Nanobody Mutations Against a DUF1233 Family Excisionase

The surface this nanobody covers is made mostly of helices and a short loop, with hydrophobic side chains flanked by polar and charged ones. It belongs to the target, a DUF1233 family excisionase from Alkalinema sp. RU_4_3, and the sequence used may be just one domain of that protein. All structures and outcomes here are computed predictions, unverified by measurement.

Target sequence: MNRDLMRGSEVRALLGISKKTLQRYRDDDWHEGIHYFKPKQQCYYNRPLIEDWIRNHGSDPAAHQRAMEAWLKANQTQKRSRG

Starting nanobody: QVQLQESGGGLVQAGGSLRLSCAASGTSDRFLLMGWYRQAPGKEREFVATINILRDTYYADSVKGRFTISRDNAKNTVYLQMNSLKPEDTAVYYCAVTRRPRGSRGGDFEYWGQGTQVTVSS

The predicted pose of the binder on its target:
């Protein structure tokens, strides 16, 4: 299991939140394909970007935006080279 | 339904210390961000300190080295230890909490306390 990917129970333990609150983060605050993924209808969560979101989204939103963009660029390159 | 109960304010001489507490009730959720703000008469409310669920802390320059923010997740409570107090620290101190760190976009924390008075005499 990749340490950078979490399942919902691990996210809930990390953040001390209910399933309902986790769903609100997906619906209102996070972007599919960046903070979380639903391959085969199972939810996986991007630990580095969720931790960056906790640290930066409120105080330095531009920093979190840059972190998301950097992740997307690296993952698009990584997917193509593995493809 | 979330309620915040602040305590620990009062009158103290310059150079003294106070410890503020703010306990959240009405939810089993922990908050992504908890913090303290203050407002002196005739001034805008200003940021003092925040602590996130990962326990990273952030302080206003005016309080760095003198104030320490901490949280007890078992009690859903945030604290502000205020040392080396100065008359300019006199203000109403408000705790604020949110499950969504959208404060910078929306301008607001989800829940605010009623405030506790801190008065520092010379």
């Amino acid at each position: 299991m990749n340490r950078d990917l979490m399942r919902g129970s691990e996210v809930r333990a990390l953040l001390g939140i209910s399933k309902k609150t986790l769903q609100r983060y997906r619906d209102d605050d996070w972007h599919e394909g960046i903070h979380y993924f639903k391959p085969k209808q199972q939810c996986y969560y991007n630990r580095p970007l969720i931790e960056d979101w906790i640290r930066n989204h409120g105080s330095d939103p531009a920093a979190h935006q840059r972190a998301m963009e950097a992740w997307l660029k690296a993952n698009q390159t990584q997917k193509r080279s593995r493809g | 339904q979330v309620q915040l109960q602040e305590s620990g304010g009062g009158l103290v001489q310059a150079g003294g210390s106070l410890r503020l507490s703010c306990a959240a009730s009405g939810t089993s959720d922990r908050f992504l961000l908890m913090g303290w703000y203050r407002q002196a008469p005739g001034k805008e409310r200003e940021f003092v300190a925040t602590i996130n669920i990962l326990r990273d802390t952030y302080y206003a320059d005016s309080v760095k080295g003198r104030f320490t923010i901490s949280r007890d997740n078992a009690k859903n409570t945030v604290y502000l230890q205020m040392n080396s107090l100065k008359p300019e620290d006199t203000a109403v101190y408000y705790c604020a909490v949110t499950r969504r760190p959208r404060g910078s976009r929306g301008g607001d924390f989800e829940y605010w306390g009623q405030g506790t008075q801190v008065t520092v005499s010379s």

Residues are numbered sequentially along each chain, with no antibody numbering scheme. At the start, the nanobody's CDR1 loop lies against the target's Gly16 to Ser18 loop and nearby helical residues, CDR2 covers the target's Ile54 and Arg55, and CDR3 reaches the target's Tyr25, Asp28, Asp29 and Trp53. Every mutation is in the binder, and each candidate is compared with the parent, meaning the best design up to that point.

1. Briefly: aspartate 29 to glutamine and binding? This CDR1 aspartate rests against the target's Ile17 and hydrogen bonds to Ser18, including its backbone, and to Thr21. Result: It greatly impairs predicted binding. The candidate cannot be placed reliably on the target, so its contacts are unknown. A short carboxylate is well suited to accepting hydrogen bonds from backbone and hydroxyl groups, and the longer, neutral glutamine probably cannot reproduce that fit.

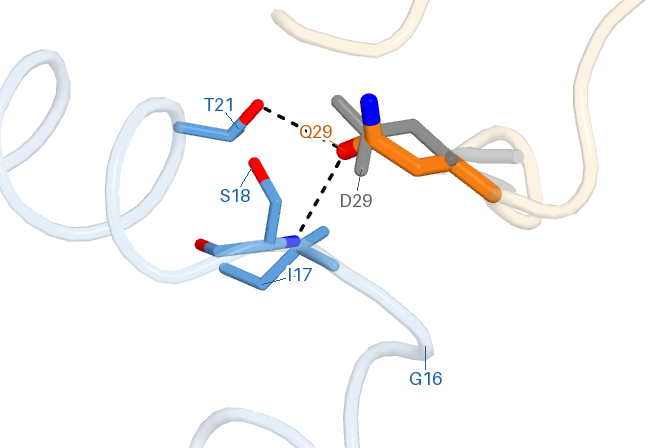
Aspartate 29 to glutamine beside Ile17, Ser18 and Thr21, with the old side chain gray, the new one orange and the target's residues blue. Here and below, any dashes link polar atoms that lie close in one sampled model; only those that persist from model to model count as bonds in the text.

2. Would arginine 30 to tyrosine, together with arginine 105 to serine, leave the nanobody binding any differently from the parent? Arg30 in CDR1 lies against the target's Gly16, with a hydrogen bond between their backbones, while Arg105 in CDR3 has no lasting contact. Result: Yes, it is predicted to bind more weakly. No dependable arrangement of the complex emerges, and the loss cannot be assigned to either mutation alone.

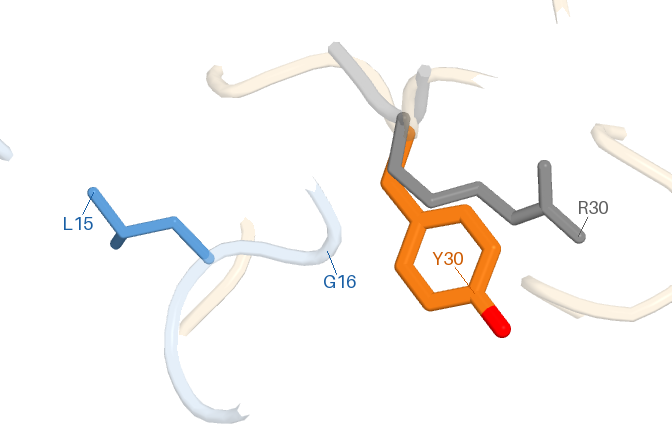
Arginine 30 to tyrosine, near the target's Leu15 and Gly16.

3. Would leucine 32 to phenylalanine help or hurt the interaction? Leu32 in CDR1 nestles against the target's Leu15, Tyr25 and Trp53. Result: It is predicted to hurt badly, and the model finds no trustworthy binding position. Phenylalanine is hydrophobic too, so the likely problem is shape: a broad, rigid ring may not fit where the branched leucine does.

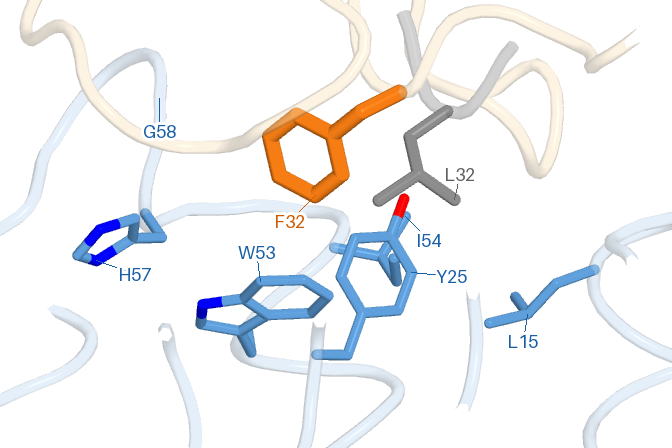
Leucine 32 to phenylalanine, among the target's Leu15, Tyr25, Trp53 and Ile54.

4. What's the likely effect of arginine 99 to proline? This CDR3 residue hydrogen bonds to the target's Tyr25 through its backbone. Result: Likely a gain in binding, and this candidate becomes the parent. Pro99 keeps the backbone hydrogen bond, so that contact does not need the arginine side chain. The contacts do not explain the gain, though proline restricts backbone motion and may hold CDR3 in a suitable shape.

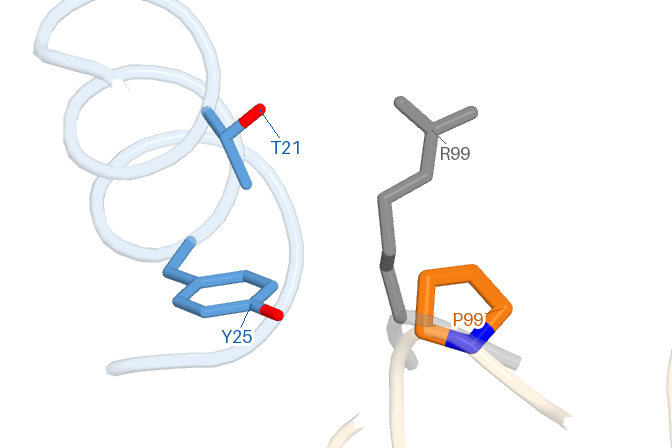
Arginine 99 to proline, near the target's Thr21 and Tyr25.

5. Any binding penalty from aspartate 56 to asparagine? Asp56 in CDR2 forms a salt bridge with the target's Arg55. Result: Yes, a large predicted penalty, with no reliable model of the complex. Asparagine has nearly the same size and shape as aspartate but no charge, which suggests that the attraction to the positive arginine is what matters.

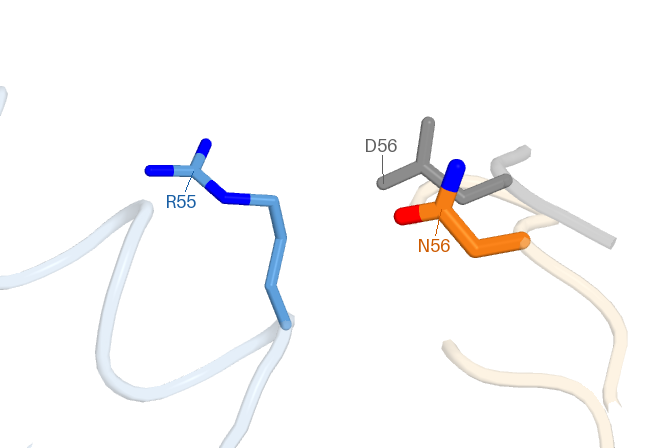
Aspartate 56 to asparagine, opposite the target's Arg55.

6. Does leucine 54 to valine strengthen binding? In the parent, this CDR2 leucine fits against the target's Leu14, Glu51, Ile54 and Arg55. Result: No, predicted binding gets much weaker. Val54 only grazes the target's Ile54 and Arg55, and the binder's Leu32 loses its contact with Ile54. The binder's Asn52 and Tyr58 gain hydrogen bonds to the target's backbone, and its Arg100 settles against the target's Asp28, but these do not compensate. Valine is a carbon shorter than leucine and probably cannot reach far enough to fill the site.

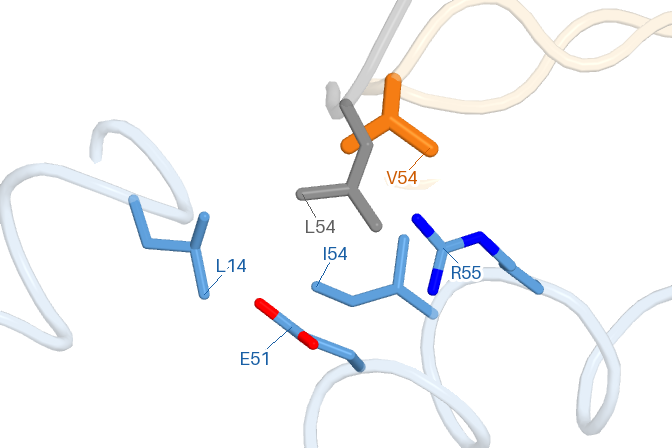
Leucine 54 to valine, with the target's Leu14, Glu51, Ile54 and Arg55.

7. Briefly: aspartate 29 to isoleucine and binding? The parent's Asp29 touches the target's Ile17 and hydrogen bonds to Thr21 and the backbone of Ser18. Result: It severely impairs predicted binding, and the nanobody's placement becomes uncertain. Isoleucine might suit the neighboring Ile17, but its side chain cannot accept hydrogen bonds, so it would likely leave the target's polar groups without a partner.

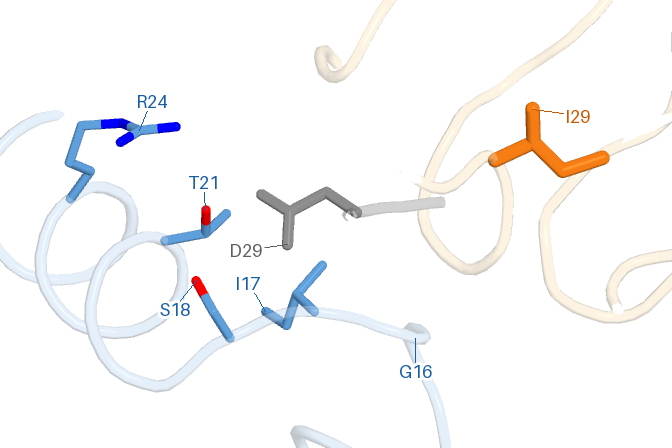
Aspartate 29 to isoleucine near the target's Ile17, Ser18 and Thr21, with the candidate overlaid on the earlier design's pose.

8. Would leucine 32 to valine, combined with leucine 54 to valine, change how the nanobody binds? The parent's Leu32 contacts the target's Leu15, Tyr25, Trp53 and Ile54, and its Leu54 contacts Leu14, Glu51, Ile54 and Arg55. Result: Yes, it is predicted to bind far more weakly, with no credible bound structure. Shortening both side chains probably leaves the hydrophobic surface poorly covered. Val54 is already very costly alone, however, so the separate effect of Val32 is unknown.

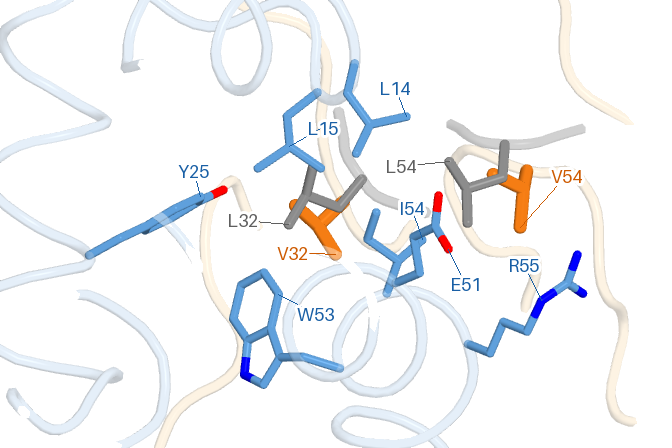
Leucine 32 to valine and leucine 54 to valine, against the target surface that includes Leu14, Leu15, Trp53 and Ile54.

9. Would isoleucine 53 to threonine, along with serine 104 to alanine, help or hurt? Ile53 in CDR2 leans on the target's Leu15 and Ile54, while Ser104 in CDR3 has no consistent partner. Result: The pair is predicted to hurt. Thr53 still meets both target residues and adds a hydrogen bond to the Leu15 backbone, and Ala104 brushes the target's Gly58 and Ser59, but the binder's Leu54 loses touch with the target's Arg55. A smaller, more polar residue may suit this hydrophobic spot less well despite the added bond, although neither mutation is tested alone.

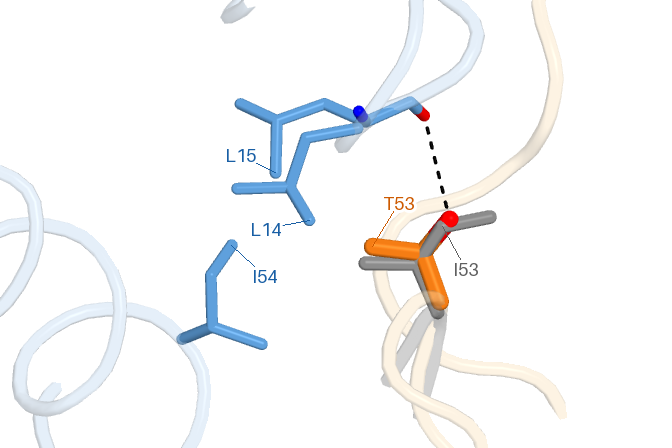
Isoleucine 53 to threonine, beside the target's Leu14, Leu15 and Ile54.

10. What's the likely effect of leucine 32 to arginine? The leucine sits among the target's Leu15, Tyr25, Trp53 and Ile54. Result: Likely a large loss in binding, and the model cannot settle on a bound position. Arginine would bring a long, charged side chain into a hydrophobic site. Together with the phenylalanine result, this suggests that the site calls for both the nonpolar character and the size of leucine.

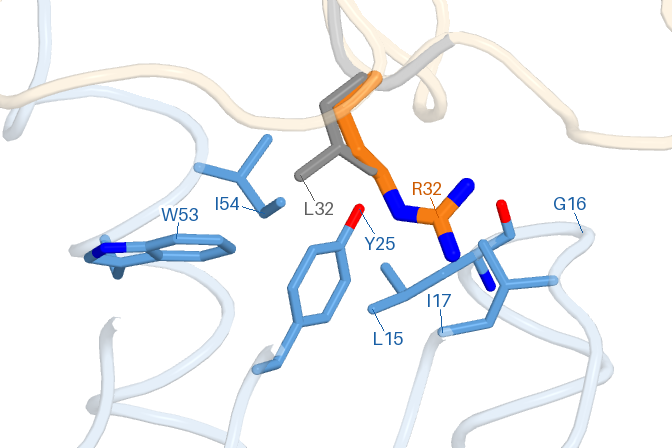
Leucine 32 to arginine among the target's Leu15, Tyr25, Trp53 and Ile54, with the candidate overlaid on the earlier design's pose.

11. Any binding penalty from aspartate 29 to tyrosine plus glycine 103 to tyrosine? Asp29 makes its hydrogen bonds to the target's Ser18 and Thr21 beside Ile17, and Gly103 in CDR3 just skims the target's His57. Result: Yes, a heavy predicted penalty, and the structure of the complex is uncertain. Losing the aspartate could be enough to explain it, as with glutamine and isoleucine at that position, but the contribution of Tyr103 cannot be separated.

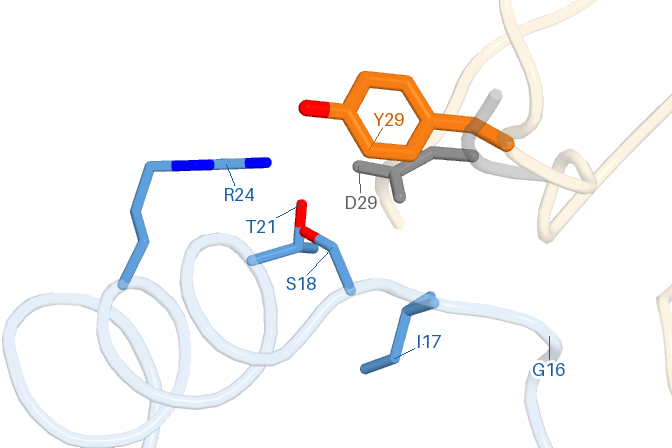
Aspartate 29 to tyrosine, near the target's Ile17, Ser18, Thr21 and Arg24.

12. Does glycine 103 to asparagine strengthen binding? The glycine has only a glancing contact with the target's His57. Result: Yes, it strengthens predicted binding, and this candidate, which retains Pro99, is the new parent. Asn103 lies against the target's Ser59 and hydrogen bonds to it. Meanwhile the binder's Leu32 loses contact with the target's Leu15 and Tyr25, and its Arg100 loses the salt bridge to the target's Asp28. A small polar side chain suits a serine partner, and the new attachment for CDR3 apparently outweighs those losses.

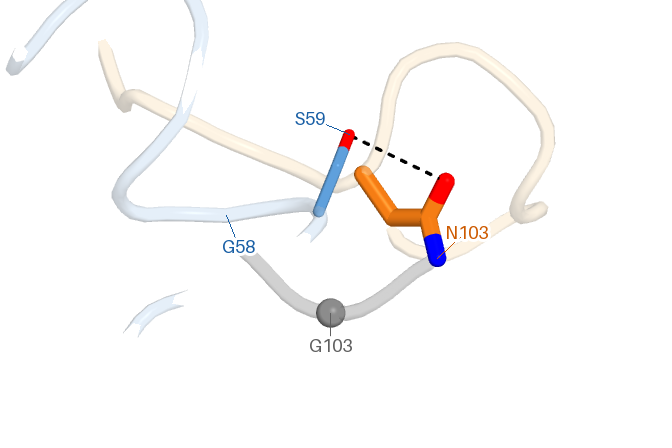
Glycine 103 to asparagine by the target's Gly58 and Ser59, with the previous binder overlaid on the new pose.

13. Briefly: aspartate 56 to asparagine, now in the parent carrying Asn103, and binding? Asp56 still forms its salt bridge with the target's Arg55. Result: It again greatly impairs predicted binding, leaving no dependable placement. The added CDR3 contact does not appear to make the negative charge in CDR2 dispensable.

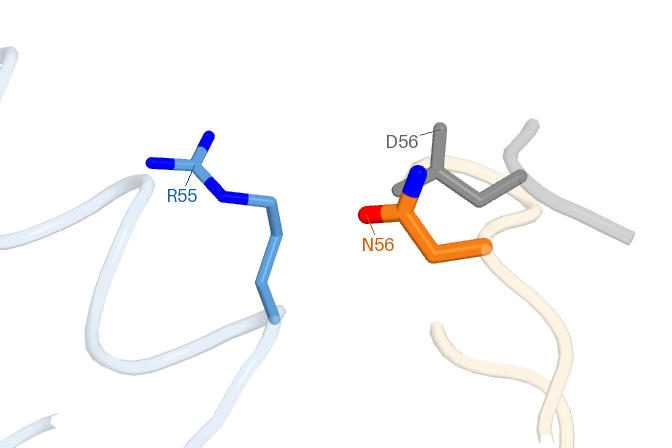
Aspartate 56 to asparagine, shown with the target's Arg55.

14. Would aspartate 56 to serine leave the nanobody binding any differently from the parent? The contact in question is the same salt bridge to the target's Arg55. Result: Yes, it is expected to bind far more weakly, and its contacts cannot be reliably modelled. Serine and asparagine can both form hydrogen bonds, yet neither stands in for aspartate, which again points to the charge.

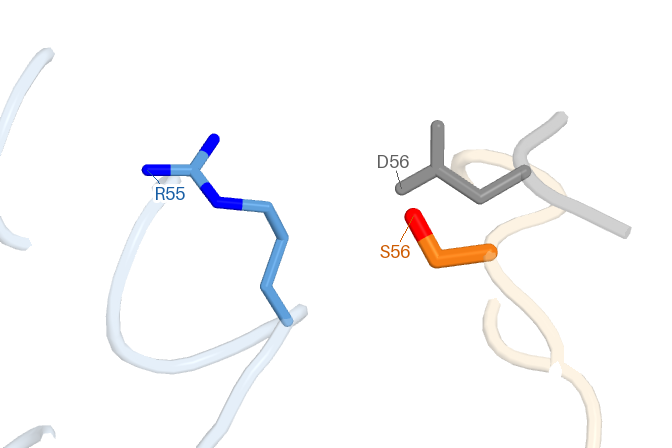
Aspartate 56 to serine, facing the target's Arg55.

15. Would proline 101 to arginine help or hurt? Pro101 in CDR3 rests on the target's Trp53 and His57, and its backbone hydrogen bonds to that of Gly58. Result: It is predicted to hurt greatly, with no convincing bound arrangement. Proline's compact ring sits well against aromatic side chains and also constrains the loop. A long, flexible arginine probably gives up both advantages.

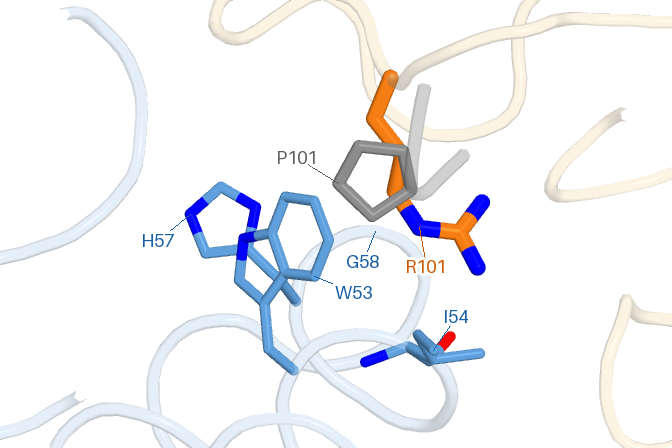
Proline 101 to arginine near the target's Trp53, His57 and Gly58, with the candidate overlaid on the earlier design's pose.

16. What's the likely effect of arginine 30 to histidine? Arg30 lies along the target's Gly16, joined to it by a hydrogen bond between the backbones. Result: Likely a loss in binding. His30 preserves both the contact and the hydrogen bond, so the contacts do not account for the decline. Arginine's length or charge may matter in a less direct way.

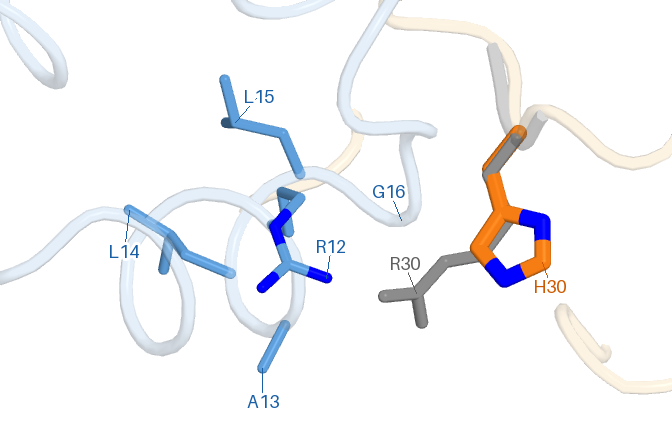
Arginine 30 to histidine, beside the target's stretch from Arg12 to Gly16.

17. Any binding penalty from arginine 55 to glycine together with serine 104 to isoleucine? The binder's own Arg55, in CDR2, has no persistent contact with the target, while Ser104 now hydrogen bonds to the target's Ser59 through its side chain and backbone. Result: None; it is a predicted bonus, and the pair joins Pro99 and Asn103 in the parent. Gly55 makes no regular contact either, Ile104 only brushes Ser59, and the binder's Leu32 regains the target's Leu15. Glycine might ease the CDR2 turn, or isoleucine might shift CDR3 favorably, but neither can be credited alone. The hydrogen bonds of Ser104 seem to be expendable in this combination.

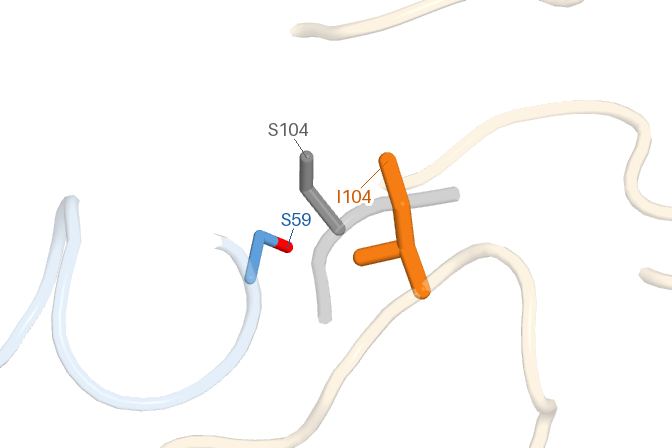
Serine 104 to isoleucine, next to the target's Ser59.

18. Does arginine 105 to tyrosine strengthen binding? This CDR3 arginine makes no sustained contact with the target. Result: No, predicted binding gets weaker. Tyr105 does not engage the target either, so the contacts offer no explanation. An indirect effect on loop shape or electrostatics is possible.

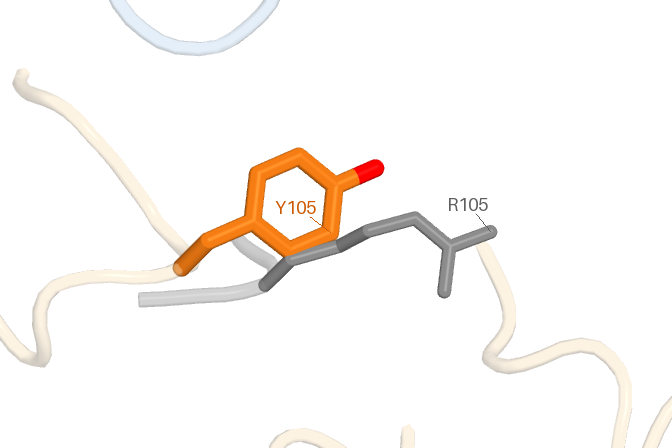
Arginine 105 to tyrosine, with no target residue close enough to be drawn.

19. Briefly: proline 101 to isoleucine and binding? The parent's Pro101 sits against the target's Trp53 and His57. Result: It sharply impairs predicted binding. Ile101 meets the target's Ile54 instead, and the binder's Ile104 comes to rest on the target's Gly58. The binder's Asn103 loses its backbone hydrogen bond with Gly58 and its contact with Ser59. Hydrophobicity alone seems insufficient here: as the arginine result also suggests, proline probably sets the loop shape that neighboring contacts depend on.

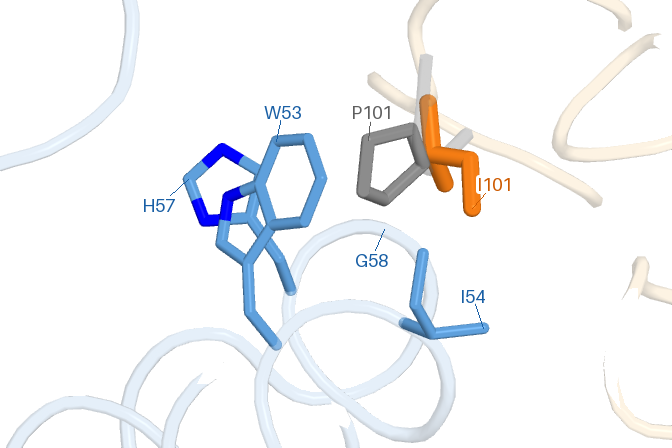
Proline 101 to isoleucine, with the target's Trp53, Ile54, His57 and Gly58.

The best design overall is candidate 17, which carries arginine 55 to glycine, arginine 99 to proline, glycine 103 to asparagine and serine 104 to isoleucine. It is predicted to bind far better than the starting nanobody, and its interface is modelled with confidence.

Final nanobody: QVQLQESGGGLVQAGGSLRLSCAASGTSDRFLLMGWYRQAPGKEREFVATINILGDTYYADSVKGRFTISRDNAKNTVYLQMNSLKPEDTAVYYCAVTPRPRNIRGGDFEYWGQGTQVTVSS

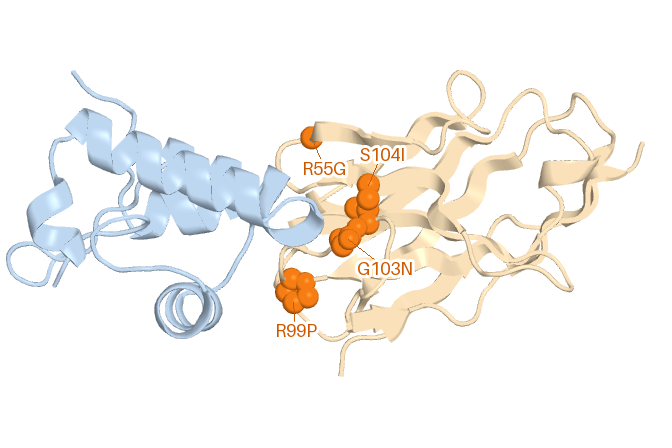
The whole final complex, with the target pale blue, the binder pale orange and the side chains that differ from the start shown as orange spheres.

What does this target want from a binder? The predictions favor closely fitted aliphatic side chains over the surface formed by its Leu14, Leu15, Trp53 and Ile54, supplied here by the binder's Leu32, Ile53 and Leu54. They also favor an aspartate on either side of that patch: the binder's Asp29 to hydrogen bond with the target's Ser18 and Thr21, and its Asp56 to pair with the target's Arg55. At binder position 30, beside the target's Gly16, arginine is preferred.

In CDR3, the predictions favor proline at 99, with its backbone bonded to the target's Tyr25, proline at 101 against the target's Trp53 and His57, and asparagine at 103 beside the target's Gly58 and Ser59. The binder's Arg100 keeps a salt bridge to the target's Asp29 but is never varied, and Gly55 and Ile104 are supported only as a pair. The changes to avoid, on these predictions, are removing either aspartate's charge, putting a bulky or charged residue at 32, shortening Leu54 and replacing Pro101. Even a residue that stays clear of the target, such as the binder's Arg105, should not be assumed free to change.